An arginine juts from a helix of the target, a dTTP/UTP pyrophosphatase from Eubacteriales, beside a strand whose backbone is open to hydrogen bonding. A nanobody is modelled across both features.

Target sequence: MLKLILASASPRRIELLNQIGLEFDIMPANICEDSEGFLEAGKYAMEMSRKKAVSVAERIRHEASRETVVLGADTVVGIDDQLLGKPSDPDDAKRMLKLLENRWHEVTTGITLVRAGDMEAITESEVTRVKVSPFPEGFLERYLASKEPFGKAGSYAIQGLGSLMVERIEGCYFNVMGLPLFRLSRMLDRLGHKVLSWN

Starting nanobody: QVQLVESGGGMVQPGGSLRLSCAASGFSFSRHIMSWVRRAPGKGPEWVSDIWADGDNTWYADSVKGRFTISRDNAKNTLYLQMNSLKPEDTALYYCARGIWARKGQLAHWGQGTQVTVSS

Here is the predicted structure of the unmutated complex.
């Protein structure tokens, strides 16, 4: 039976795992990022996801069953060859939203699974293109006032009020929320945990 | 806001007992693997014990095995450490933790800690 540990405190990832009926424990990994020498969005997200999953797996492997799997993930928003993190203040959130307005951008999630028994790791990435509409008069100010932008990469949440500015996506919706569920299910299958028979 | 508040420390003689508590708020305590970590004077953090979310899966460092018992009350969002047969080498600042820092020597989402001093 699958024993899953989520190496993340993200409420969105917790919600997404609950949505597909996975049972899991949580042990967040906080990675001190080396911002020097930024990699491409895909390589960066995969490396961060690997660091999170491996660090938790190494920490708990002697406590865990051989079938225990640790899930790490990292999601980045990319535009104009730059990665947008969480805004530092309201002006930064406004800057990010103006940068995204009326444009396509990319959301990339790196996903790593580590099996505790042998430390076998698989790492993949998922890319989704997102089109933000032009903002109606007053929208940006009202969105900032909602406080939803804060704590979110790129200053928006597609599953919330941010849905009102997302015109179209090309790719996986759940990836934009922070965890590409279909790809995750295929990765779990590669480790021997077949879809919908993992409990 | 994630908060972890430790209490129950104090000064005891060798062979004595103390019970530490950690009040948790701002996160889903009942889903988290929780830990006790200690820092002795002049030393870095040392892992003491883990307890998994259901409360039945518990683990201990060799230095405390058989003397310390970790427990949790998920209804009260509280973590405990019962410390028996205390030794001078158990003297440390004790913290509860809900996650790990990838870089050694840094603490994330640790409480202020509670001081345990064992001296004759």
């Amino acid at each position: 039976m699958l024993k899953l540990i989520l190496a993340s405190a993200s409420p969105r990832r917790i919600e997404l795992l609950n949505q597909i009926g996975l049972e899991f424990d949580i042990m967040p990994a906080n990675i001190c990022e080396d911002s020097e020498g930024f990699l491409e969005a895909g390589k960066y997200a995969m490396e961060m996801s690997r660091k999170k999953a491996v660090s938790v797996a190494e920490r708990i492997r002697h406590e865990a069953s051989r079938e225990t799997v640790v899930l790490g993930a990292d999601t980045v928003v990319g535009i104009d060859d730059q990665l947008l993190g969480k805004p530092s203040d309201p002006d930064d959130a406004k800057r990010m939203l103006k940068l995204l307005e009326n444009r396509w951008h990319e959301v990339t999630t790196g996903i790593t699974l580590v099996r505790a028994g042998d430390m076998e790791a698989i790492t993949e990435s998922e890319v989704t293109r997102v089109k933000v509409s032009p903002f109606p008069e007053g929208f940006l100010e009202r969105y900032l006032a909602s406080k939803e932008p804060f704590g979110k990469a790129g200053s928006y949440a597609i599953q919330g009020l941010g849905s009102l500015m997302v015109e179209r996506i090309e790719g996986c919706y759940f990836n934009v929320m922070g965890l590409p569920l279909f790809r995750l299910s295929r990765m779990l299958d590669r480790l021997g945990h077949k879809v919908l028979s993992w409990n | 806001q994630v908060q972890l508040v430790e209490s129950g420390g104090g000064m005891v003689q060798p062979g004595g007992s103390l019970r530490l508590s950690c009040a948790a708020s701002g996160f889903s305590f009942s889903r988290h693997i929780m830990s006790w970590v200690r820092r002795a004077p002049g030393k870095g953090p040392e892992w003491v014990s883990d307890i998994w979310a259901d409360g039945d899966n518990t683990w201990y460092a060799d230095s405390v095995k058989g003397r310390f018992t970790i427990s949790r009350d998920n209804a009260k969002n509280t973590l405990y450490l019962q410390m028996n047969s205390l030794k001078p080498e158990d003297t440390a600042l004790y913290y509860c933790a809900r996650g790990i820092w990838a870089r050694k020597g840094q603490l994330a989402h640790w409480g202020q800690g509670t001081q345990v001093t064992v001296s004759s």

However plausible they look, the structures and binding effects here are computed, not measured. Each mutant is made from the working design, the best nanobody so far, and compared with it. Residues belong to the binder unless marked as the target's.

Problem: R31 in CDR1 hydrogen-bonds to target N18 and lies against target F24 and I26. I100 in CDR3 nestles among target A29, S55, V56 and R59. What is the predicted net effect of R31K/I100Y on binding?

Solution: A large loss, with no reliable bound structure. Lysine may miss the hydrogen bond, or tyrosine may crowd the helix.

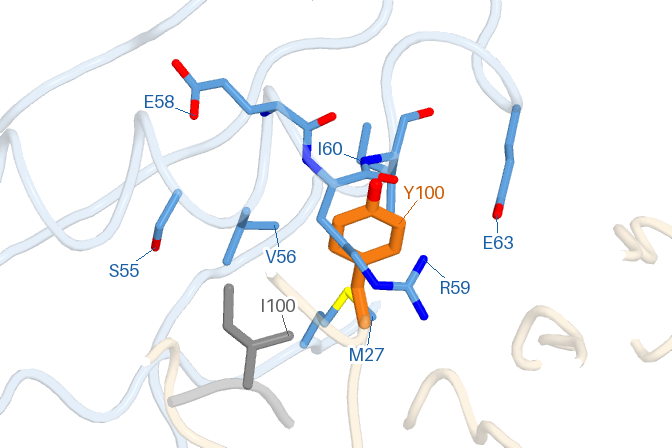
I100Y overlaid on the working design's pose near target S55, V56 and R59, with the old side chain gray, the new one orange and target residues blue. Dashes in these pictures mark polar contacts in a single prediction; the text goes by what most predictions agree on, which may be fewer bonds.

Problem: R31 bonds to target N18, N57 grazes target E63, and R103 rests on target C32. Does R31A/N57D/R103F leave predicted affinity intact?

Solution: No, it drops sharply, and the binder's placement becomes uncertain. Alanine cannot replace arginine's side-chain contacts, and D57 may repel target E63.

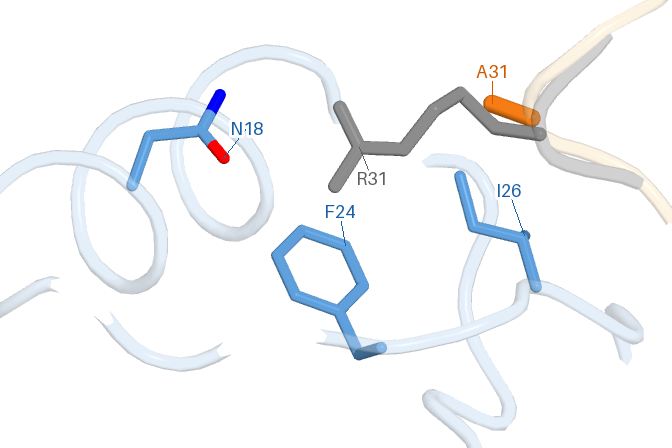
R31A overlaid on the working pose beside target N18, F24 and I26.

Problem: H32 leans on target I26 and P28, while I100 sits against target S55 and V56. Is H32L/I100S predicted to strengthen or weaken binding?

Solution: To weaken it greatly. No convincing complex forms, perhaps because serine is too small and polar for isoleucine's niche, though L32 may share the blame.

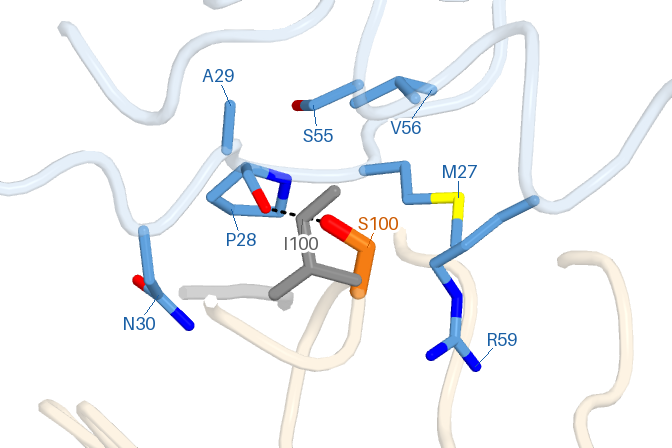
I100S among target A29, S55, V56 and R59.

Problem: W52 in CDR2 covers target K3, I5 and A64 and hydrogen-bonds to target E63. R98 in CDR3 skims target A9, M27 and P28. Is W52I/R98S expected to make the binder stickier?

Solution: No, far less sticky, with no dependable pose. Isoleucine probably cannot span strand and helix as the broad indole ring does, although R98S is not tested separately.

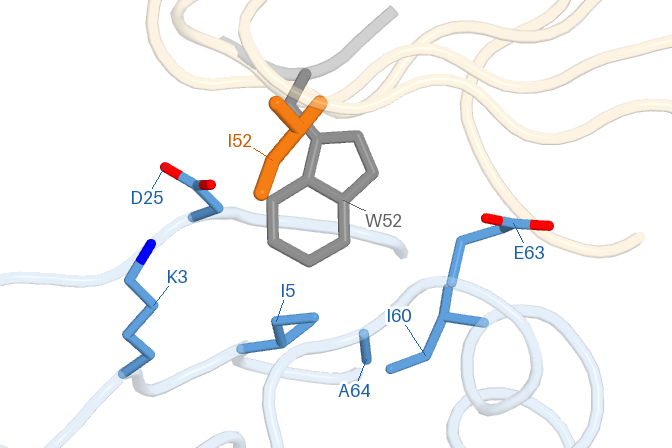
W52I near target K3, I5, E63 and A64.

Problem: D50 in CDR2 forms a salt bridge with the helix arginine, target R59. R31 bonds to target N18, and R103 touches target C32. Does R31N/D50T/R103K make a better predicted binder?

Solution: No, a much worse one that cannot be placed reliably. Threonine lacks the charge for the bridge, and asparagine may fall short of target N18.

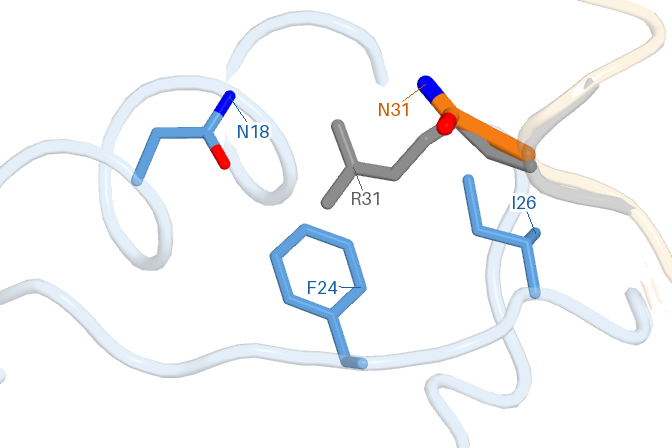
R31N superimposed on the working pose by target N18, F24 and I26.

Problem: I33 in CDR1 fits against target I5, D25 and M27, and D50 pairs with target R59. What is the computed net effect of I33F/D50S?

Solution: A large loss in binding, leaving the geometry unresolved. The phenyl ring may be too bulky, the salt bridge may be missed, or both.

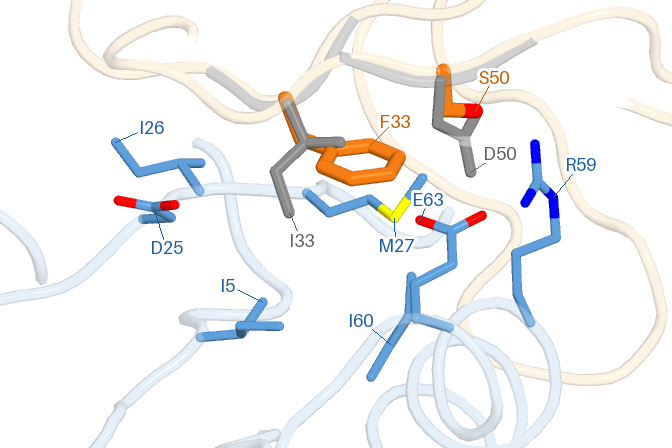
I33F/D50S overlaid on the working pose near target I5, M27, R59 and E63.

Problem: In CDR3, W101 lies on target N30 and R103 on target C32. Does W101Y/R103P leave modelled affinity intact?

Solution: No, it actually increases, and this mutant becomes the working design. Neither new residue holds a steady target contact, and A102 loses its backbone bond to target N30 and its contact with target I31. The contacts do not explain the gain, though proline might usefully stiffen the loop.

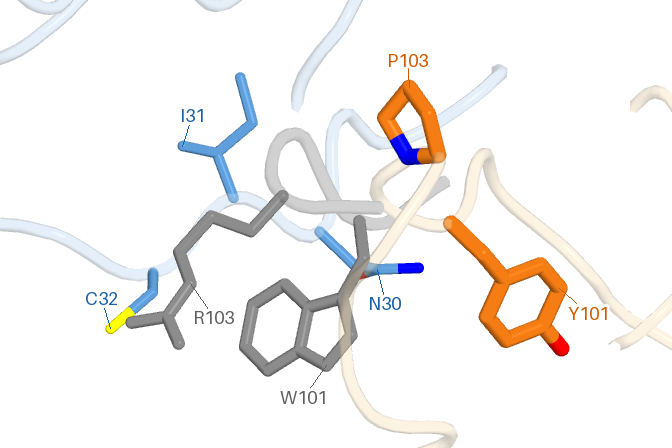
W101Y/R103P beside target N30, I31 and C32.

Problem: W52 now touches target I5, I60 and A64 and bonds to target E63, whose backbone also bonds to N57. R98 brushes target A9 and P28. Is W52Y/N57K/R98V predicted to strengthen or weaken binding?

Solution: To strengthen it, so all three substitutions are carried forward. Y52 rests on target K3 and I5, K57 only grazes target E63, and V98 has no persistent target contact. Elsewhere, the A53 backbone gains a bond to target D25, W59 meets target I60, and Y101 meets target C32. W47 leaves target R59, and D50 draws away from the like-charged target E63. The gain may reflect this resettling, but this mutant alone cannot single out a cause.

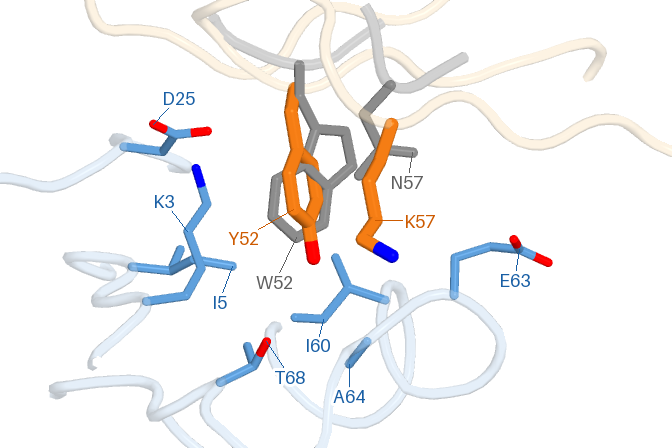
W52Y/N57K near target K3, I5, I60 and E63.

Problem: H32 contacts target I26 and P28, and Y101 contacts target N30 and C32. Is H32R/Y101G expected to make the binder stickier?

Solution: No, much less sticky, with no trustworthy complex. Arginine may fit poorly where the compact ring sits, and glycine may slacken CDR3.

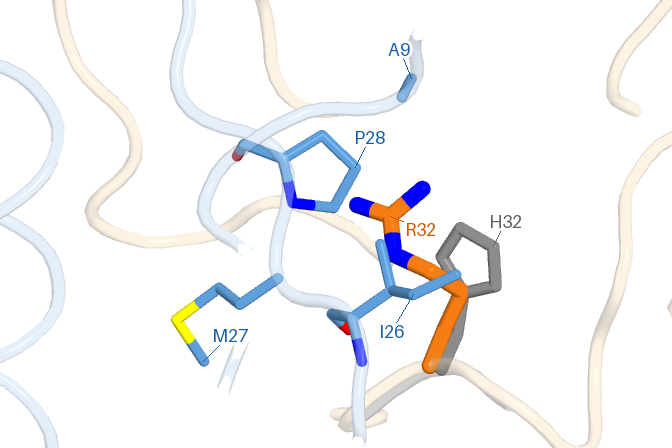
H32R placed on the working pose by target I26, M27 and P28.

Problem: Y52 lies on target K3 and I5, A53 on target D25, and I100 on target M27, A29, S55 and V56. Does Y52N/A53K/I100A make a better predicted binder?

Solution: No, a far worse one, without a settled pose. Shrinking positions 52 and 100 probably sacrifices buried surface, and lysine may lack room despite the nearby acid.

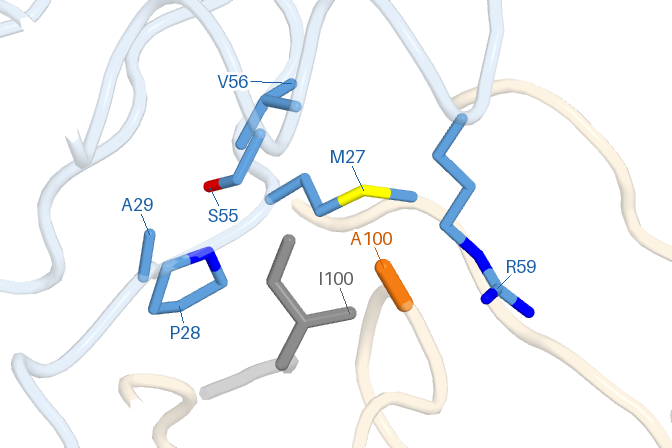
I100A overlaid on the working pose among target M27, A29, S55 and V56.

Problem: W59 in CDR2 covers target I60 and E63, while G99 in CDR3 just reaches target P28. What is the predicted net effect of W59N/G99S?

Solution: A large loss in binding, with placement in doubt. Asparagine offers much less packing surface, and serine may disturb a backbone shape that glycine allows.

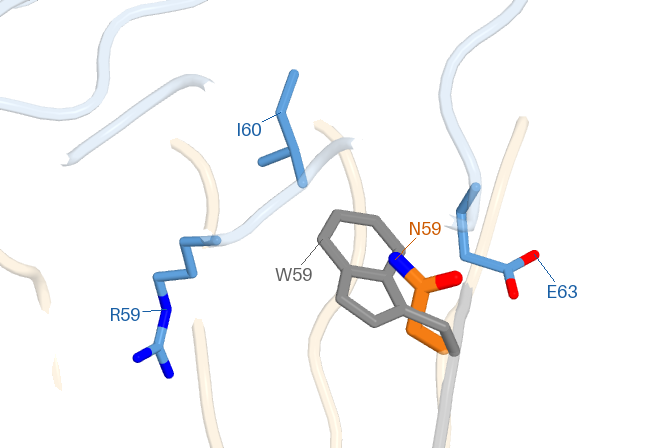
W59N superimposed on the working pose near target R59, I60 and E63.

Problem: R31 bonds to target N18, and I100 fills the space by target M27 and V56. Does R31L/I100L leave computed affinity intact?

Solution: No, it falls steeply, and no clear pose emerges. Leucine's side chain cannot hydrogen-bond at position 31, and its different branching may matter at 100.

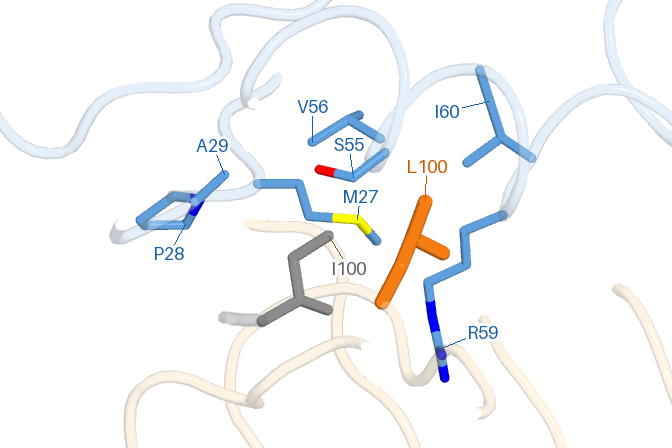
I100L placed on the working pose among target M27, A29, S55 and V56.

Problem: H32 touches target I26 and P28, and I33 touches target I5, D25 and M27. Is H32R/I33L predicted to strengthen or weaken binding?

Solution: To weaken it severely, leaving no credible arrangement. Reshaping these neighbours may upset CDR1's backbone pairing with target I26.

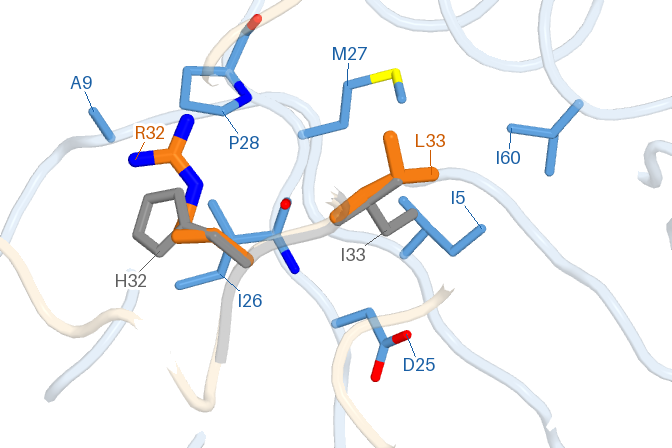
H32R/I33L overlaid on the working pose along target D25, I26, M27 and P28.

Problem: H32 meets target I26 and P28, Y52 meets target K3 and I5, and K57 skims target E63. Is H32R/Y52N/K57R expected to make the binder stickier?

Solution: No, far less sticky, and the complex is ill defined. H32R and Y52N each recur from earlier weakened mutants, which makes them suspects without isolating either.

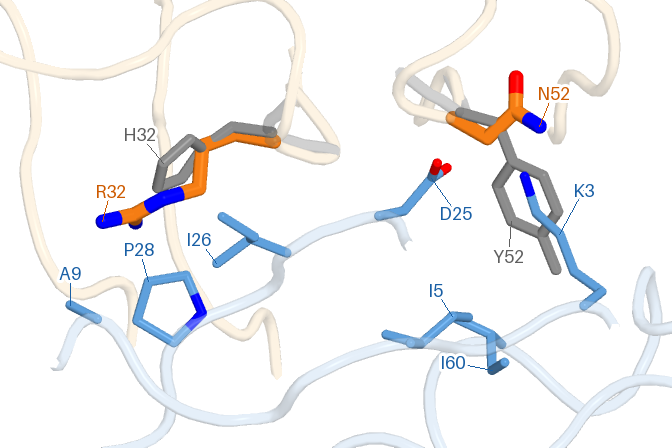
H32R/Y52N superimposed on the working pose near target K3, I5, I26 and P28.

Problem: Y52 rests on target K3 and I5, with K57 at the fringe of target E63. Does Y52W/K57N make a better predicted binder?

Solution: Yes, and it becomes the working design. W52 keeps tyrosine's partners, adds target I60 and A64, and hydrogen-bonds to target E63, whose backbone bonds to N57 again. S35 gains a bond to target R59. These gains apparently outweigh D50's renewed closeness to target E63 and the lost contacts of I33, W59 and L107 with target I5, I60 and R59, respectively. The design now differs from the W101Y/R103P mutant only by R98V, so that substitution is itself favorable in the predictions.

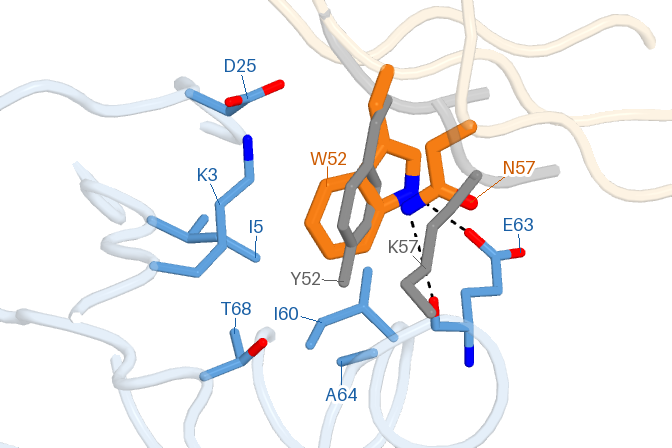
Y52W/K57N near target K3, I5, I60, E63 and A64.

Problem: R31 now bonds to target N18 and the backbone of target F24, while H32 leans on target I26 and P28. What is the computed net effect of R31K/H32R?

Solution: A large loss in binding, with no reliable pose. Lysine keeps the charge but may not reproduce arginine's hydrogen bonds, although H32R alone could be responsible.

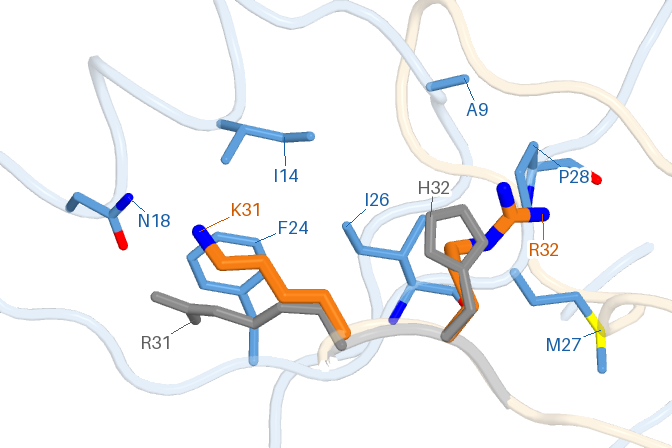
R31K/H32R overlaid on the working pose by target N18, F24, I26 and P28.

Problem: D50 bridges to target R59 near target E63. A102 pairs with the backbone of target N30 and C32 and touches target K51. Does D50E/A102E leave predicted affinity intact?

Solution: No, it drops heavily, and the bound geometry is uncertain. A longer acid at 50 may misalign the bridge, while glutamate at 102 may hinder close backbone pairing.

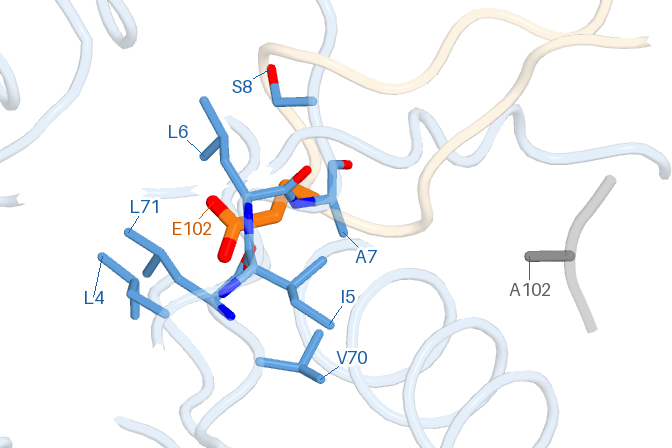
A102E placed on the working pose, with target L4, I5, L6, V70 and L71 drawn.

Problem: W52 reaches from target I5 to target E63, I100 sits by target M27 and V56, and Y101 covers target N30 and C32. Is W52H/I100H/Y101I predicted to strengthen or weaken binding?

Solution: To weaken it greatly, without a convincing complex. Polar histidine probably suits neither of these largely hydrophobic sites, and losing the Y101 ring may add to the cost.

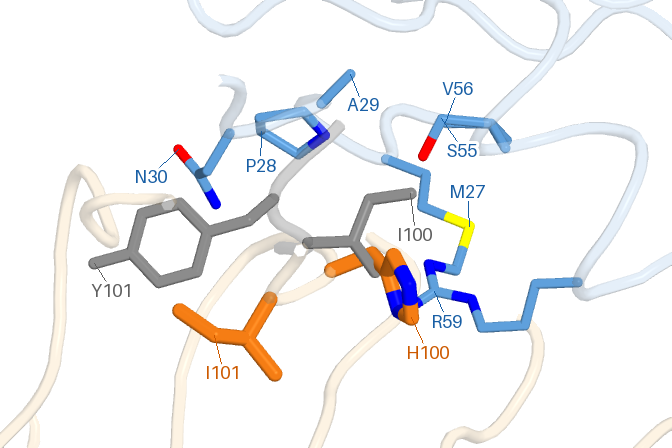
I100H/Y101I near target M27, N30, S55 and V56.

The best design overall carries R98V/W101Y/R103P and is predicted to bind far better than the start, with a confidently modelled interface.

Final sequence: QVQLVESGGGMVQPGGSLRLSCAASGFSFSRHIMSWVRRAPGKGPEWVSDIWADGDNTWYADSVKGRFTISRDNAKNTLYLQMNSLKPEDTALYYCAVGIYAPKGQLAHWGQGTQVTVSS

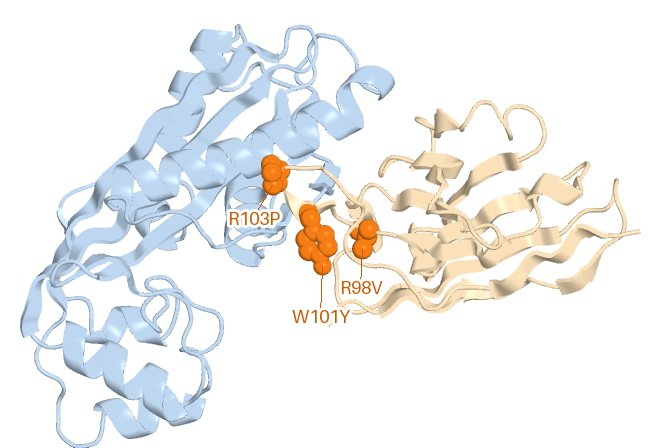
The whole final complex, with the target pale blue, the binder pale orange and the side chains that differ from the start as orange spheres.

The predictions favor a binder that pairs its backbone with the target's exposed edge: R31 and I33 with target I26, I100 with target P28 and N30, and A102 with target N30 and C32. Along that edge they favor arginine at 31 to reach target N18, a compact histidine at 32, isoleucine at 33 and 100, and small residues at 53, 99 and 102. Facing the helix, they favor aspartate at 50 and serine at 35 for target R59, with asparagine at 57 and tryptophan at 59 for target E63. Position 52 suits a large aromatic ring, with W52 and N57 together preferred to Y52 and K57.

In CDR3, valine is preferred to arginine at 98, perhaps through loop shape. Y101 and P103 are favored as a pair, and in the final model Y101 lies on target N30 and C32 while the P103 backbone bonds to target S55.

The predictions argue against replacing residues 31 to 33, resizing or adding polarity at 100, putting small side chains at 52 or 59, and neutralizing or lengthening D50. Each caution rests on mutants with several substitutions, so the cost of any single change remains an inference.